Client: My target is glutaredoxin-2, mitochondrial-like isoform X1, from Styela clava: MDTVLMDSGLGFSIKMDKIEQFVNKEIKDNPVVVFSKSWCGYSGMAKTAFKDIGVKPKVIELDKIDDGAKIQQYLAKITGGNTVPRVFVHGKFIGGGSETRSMAKSGKLLELINKGA

The starting binder is this nanobody: QVQLVESGGGLVQAGGSLRLACIASGRTSSIKAMAWFRQAPGKEREFVAAINLKSGTTYYGESVKGRFTISRDNAKNTVYLQMNRLKPEDTAVYFCAAIRYPDDDPDEGGIEFFWGQGTQVTVSS

In silico complex, binder last:
């Protein structure tokens, strides 16, 4: 695809396809994924919830990558919300930081991770 | 390899107490957390309690909160579950789980579960 086509609707469509492919692949390939912003308190809440139960999530810091805004836009489409974090376990969206912490406290988070293991 | 051996199960009357132990052996230095799960006949495996081995932070399922206490002895690679005020509905096979992630790729996420064989707890009314 040359640069001229990227200046058209076709170029935009191809770039969004790559964004969607990236997100879908990360969600598919990793048991736990946290789409995050490094400055966000709720994102930190989610990361802490996993750390406390001995789980290391795949963390994607949207504020530190060039396509972060486009990724967040796609995440909003597939999850129904445009906030961070967006947390996935075995390919399924489970919520943001508050939902993740609540699930950790009740043990539901470990149950979900184990079921897909 | 991590191997887990549970002990301390048995028959007890309602209102009584039991203390379960889970001893980890093998490559135990990479274990990040340990947990207890239980499974009654015909039911799905249920979370009971967990402890982070470094921080000591604990978590409890709603049905056992206030009655069960998880603790650790890192020197012995052992976690304990003190079960007080036992009820017939606590009757189950109790499984110890160890949780770690591979250390060979520090930038990648991961999780490994290791399970013991289970120990039977029976609470009579």

How does it sit?

Consultant: All structures and binding outcomes here are computed, and none has been measured. Numbering runs sequentially along each chain. The binder's CDR3 lies along the target's Gly54 to Pro57 loop, while CDR1 and CDR2 meet target Asp52 to Gly54. Framework Phe47 and Trp115 rest against the target's last helix, where binder Glu44 forms a salt bridge with target Lys115.

Client: What consequence does G109P have for binding?

Consultant: Predicted binding becomes weaker. Gly109 in CDR3 only grazes target Lys56, Pro57 and Lys58, and the proline variant cannot be placed reliably, so the cause is unclear. The starting design remains the incumbent, our best so far.

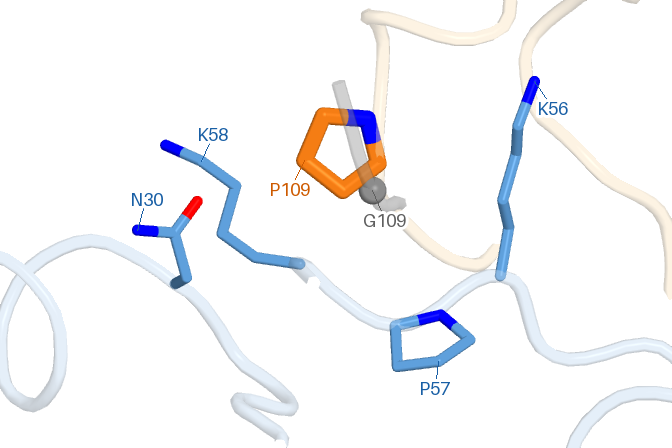
G109P near target Asn30, Lys56, Pro57 and Lys58, with the old residue gray, the new one orange and the target blue. In every panel, a dashed line is a polar contact in that particular model; only those that persist from model to model count as bonds in the text.

Client: If I tried R100K, what would you anticipate?

Consultant: A predicted decline. Arg100 in CDR3 just brushes target Gly54, and lysine leaves the pose uncertain despite keeping the charge. Arginine may support the binder's own loop.

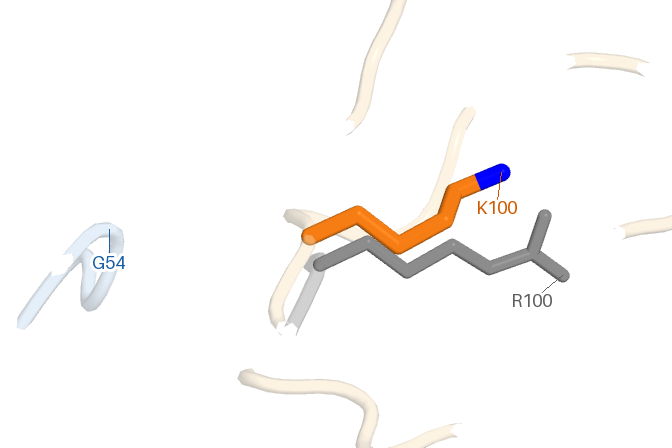
R100K beside target Gly54.

Client: True or false: Y59N binds less tightly than the incumbent.

Consultant: True, far less tightly in the prediction. Tyr59 in CDR2 hydrogen-bonds to target Asp52 and lies against Ile53, Ala104 and Lys105. Asparagine yields no dependable pose, and is probably too small to bridge those two helices as the ring does.

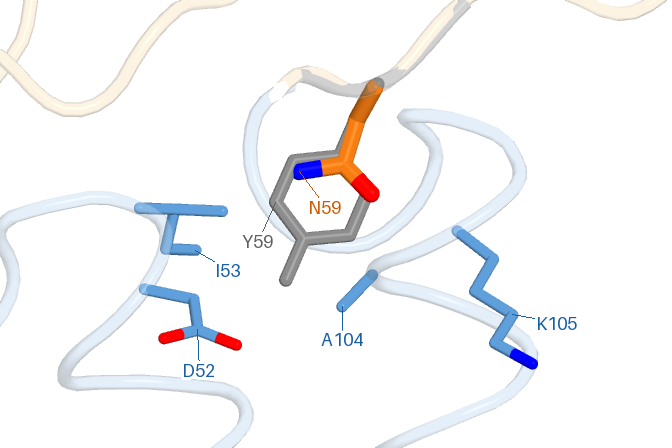
Y59N laid onto the earlier pose, with target Asp52, Ile53, Ala104 and Lys105.

Client: What does A33L do to binding?

Consultant: Computed binding becomes stronger, making this the incumbent. Ala33 in CDR1 touches target Ile53, and leucine also reaches target Leu110, plausibly filling a hydrophobic gap. Meanwhile binder Ile99 loses target Leu110, and binder Pro102 gains target Lys56.

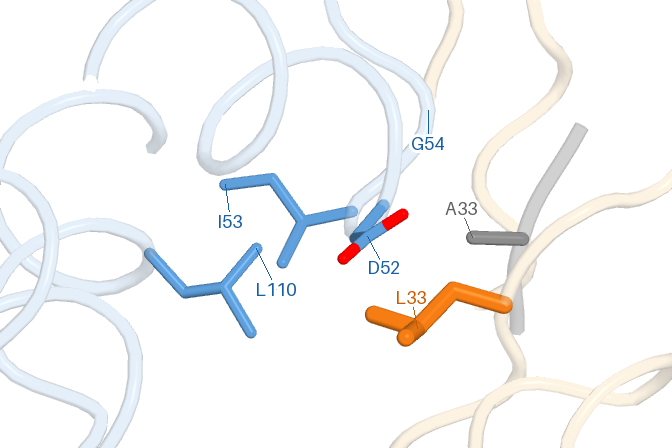
A33L among target Asp52, Ile53, Gly54 and Leu110.

Client: What would you expect from Y101H?

Consultant: Essentially no predicted change, so tyrosine stays. This CDR3 ring covers target Lys51, Gly54, Val55 and Lys56. Histidine keeps only Lys56, and binder Ile99 leaves target Gly54, suggesting that the wider coverage adds little.

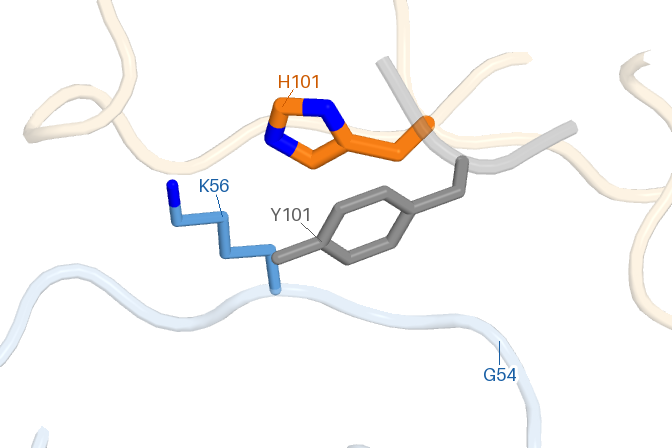
Y101H with target Gly54 and Lys56, the old binder laid onto the new pose.

Client: True or false: I111V weakens binding.

Consultant: False; it is predicted to bind far more tightly, and joins Leu33 in the incumbent. Ile111 in CDR3 contacts target Val55 and Ile113. Valine keeps only Val55, while binder Phe113 picks up target Leu110. The smaller side chain may let its neighbours settle closer.

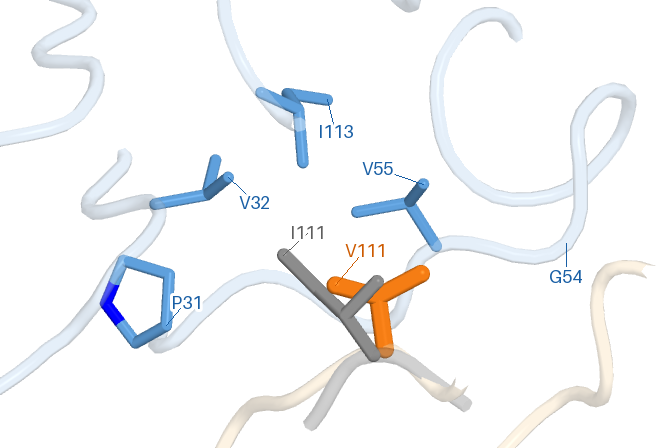
I111V among target Pro31, Val32, Gly54, Val55 and Ile113.

Client: How does E108V affect binding?

Consultant: Modelled binding is about unchanged, so the swap is dropped. Either side chain at this CDR3 position merely skims target Lys56, so the negative charge seems to contribute little.

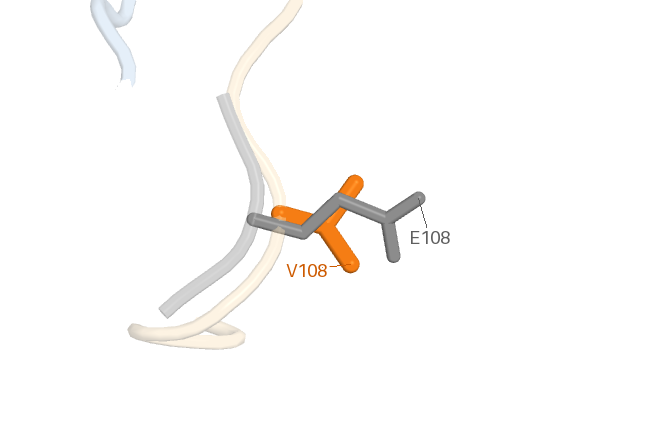
E108V, with no target residue close enough to draw.

Client: And if the step is G110Q?

Consultant: A large predicted decline. Gly110 in CDR3 makes a backbone-to-backbone hydrogen bond with target Lys56, and the glutamine variant has no trustworthy pose. That close approach may need glycine's small size or backbone freedom.

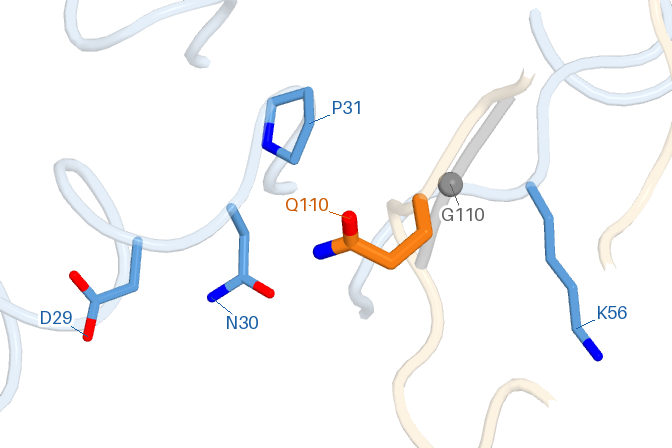
G110Q near target Asp29, Asn30, Pro31 and Lys56.

Client: True or false: D107N binds less tightly than the incumbent.

Consultant: False; computed binding is roughly equal, and the incumbent stands. Aspartate and asparagine at this CDR3 site both hardly reach target Lys58, which may be why removing the charge costs so little.

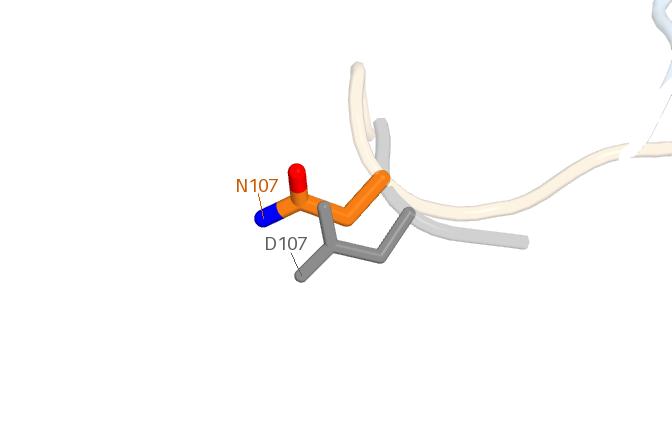
D107N, with no target residue near enough to show.

Client: What consequence does the reversal L33A have?

Consultant: Predicted binding becomes weaker, so leucine stays. Both residues now touch only target Ile53. With alanine, binder Ile99 even regains target Leu110, and binder Glu108 gains a backbone hydrogen bond to target Lys56. The contacts don't explain the decline, though leucine may fill the space better.

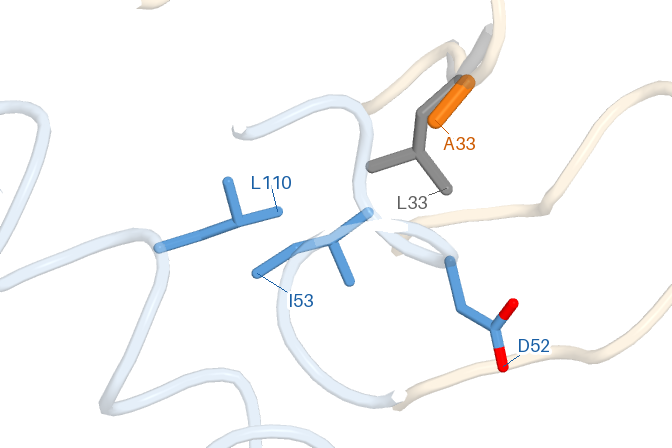
L33A beside target Asp52, Ile53 and Leu110.

Client: What would you anticipate from G110F?

Consultant: A steep fall in modelled binding. Phenylalanine keeps glycine's backbone hydrogen bond to target Lys56, so that bond alone is not enough. Taken with glutamine, this suggests that a bulky side chain strains or crowds the loop.

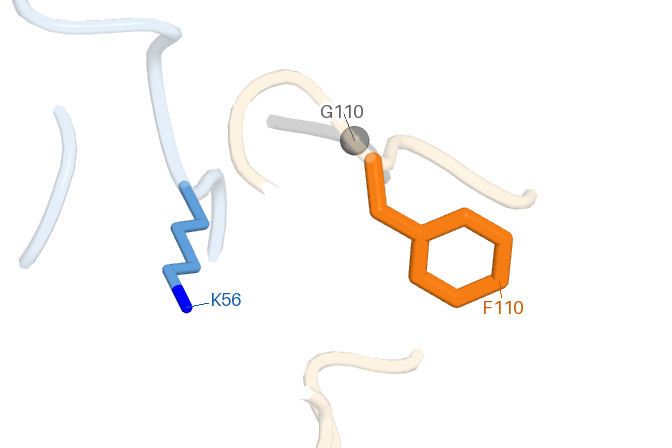
G110F beside target Lys56.

Client: True or false: D103N+G109P loosens binding.

Consultant: False; predicted binding is tighter, and both CDR3 swaps enter the incumbent. Binder position 103 has no lasting target contact before or after. Pro109 rests against target Lys58, which glycine only grazed, while binder Tyr101 loses target Lys51 and binder Pro102 loses target Lys56. Proline alone fares worse in the starting design, so its effect may depend on context, and neither swap can take the credit.

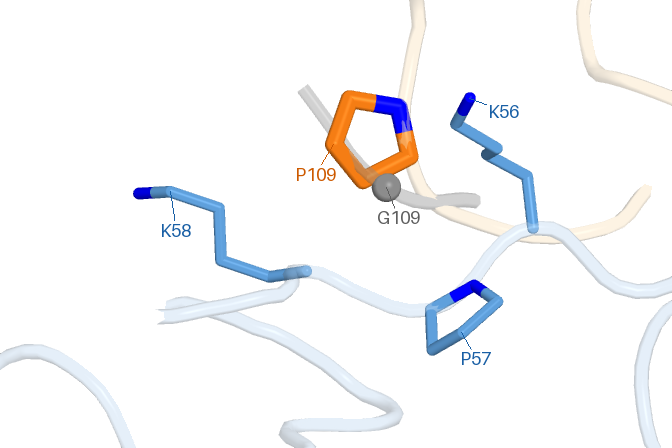
G109P beside target Lys56, Pro57 and Lys58.

Client: What does P109F+F113S do to binding?

Consultant: It becomes far weaker in the prediction, with no reliable pose. These CDR3 swaps remove both the proline against target Lys58 and the ring covering target Leu110, Ile113 and Asn114. Small, polar serine would cover that largely hydrophobic patch poorly, but this step cannot separate the two effects.

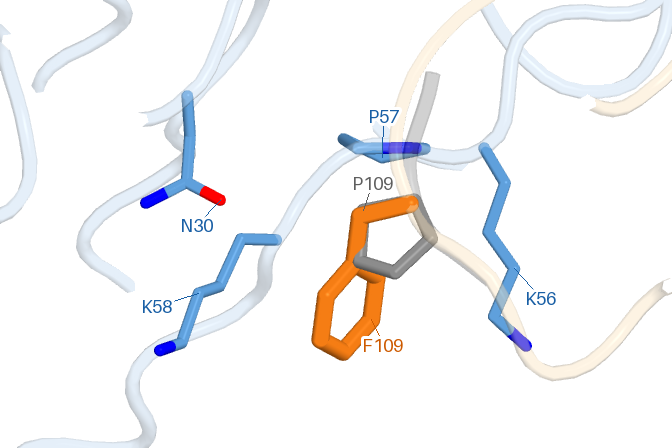
P109F near target Asn30, Lys56, Pro57 and Lys58.

Client: If I tried I31T, what should I expect?

Consultant: Essentially no computed change, so isoleucine stays. Neither residue at this CDR1 position holds a contact with the target, so its polarity probably matters little.

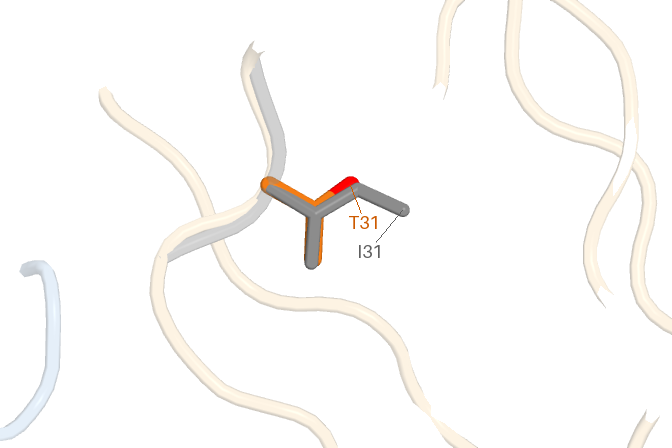
I31T, with no target residue within drawing range.

Client: True or false: E108V weakens binding in the present incumbent.

Consultant: False; predicted binding is again roughly equal, and glutamate stays. Both residues still scarcely meet target Lys56.

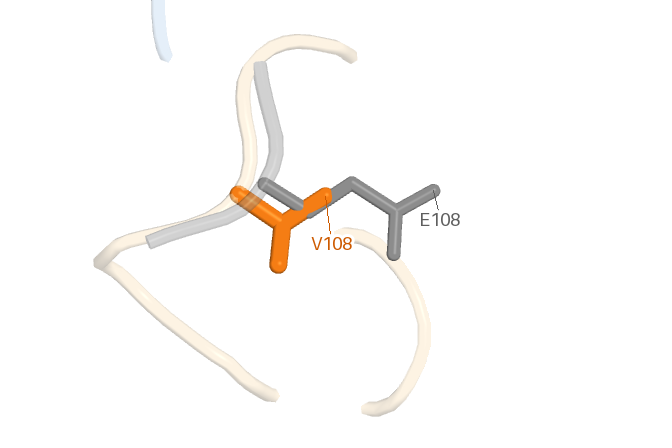
E108V, with no target residue close enough to appear.

Client: Which design comes out best overall?

Consultant: The one carrying A33L+D103N+G109P+I111V. It is predicted to bind far better than the start, with a confidently modelled interface. Its sequence is: QVQLVESGGGLVQAGGSLRLACIASGRTSSIKLMAWFRQAPGKEREFVAAINLKSGTTYYGESVKGRFTISRDNAKNTVYLQMNRLKPEDTAVYFCAAIRYPNDDPDEPGVEFFWGQGTQVTVSS

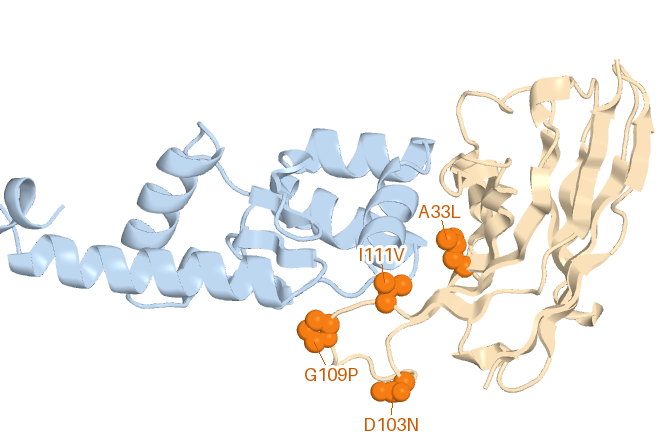
The whole final complex, target pale blue and binder pale orange, with side chains that differ from the start as orange spheres.

Client: What does this target want from a binder?

Consultant: The predictions favor backbone hydrogen bonds from binder Pro106 and Gly110 to target Lys56, beside well-sized hydrophobic side chains. That means leucine over alanine at binder position 33, against target Ile53, and valine over isoleucine at 111, against target Val55.

They also favor aromatic cover of the target's helices by binder Tyr59 and probably Phe113. Framework Phe47, Trp115 and Glu44 keep their contacts, though no swap tests them. Binder Asn103 and Pro109 are supported only as a pair.

Avoid bulk at binder position 110, a small polar residue at 59 and lysine at 100. Expect little from removing charge at 107 or 108, on the edge of the interface.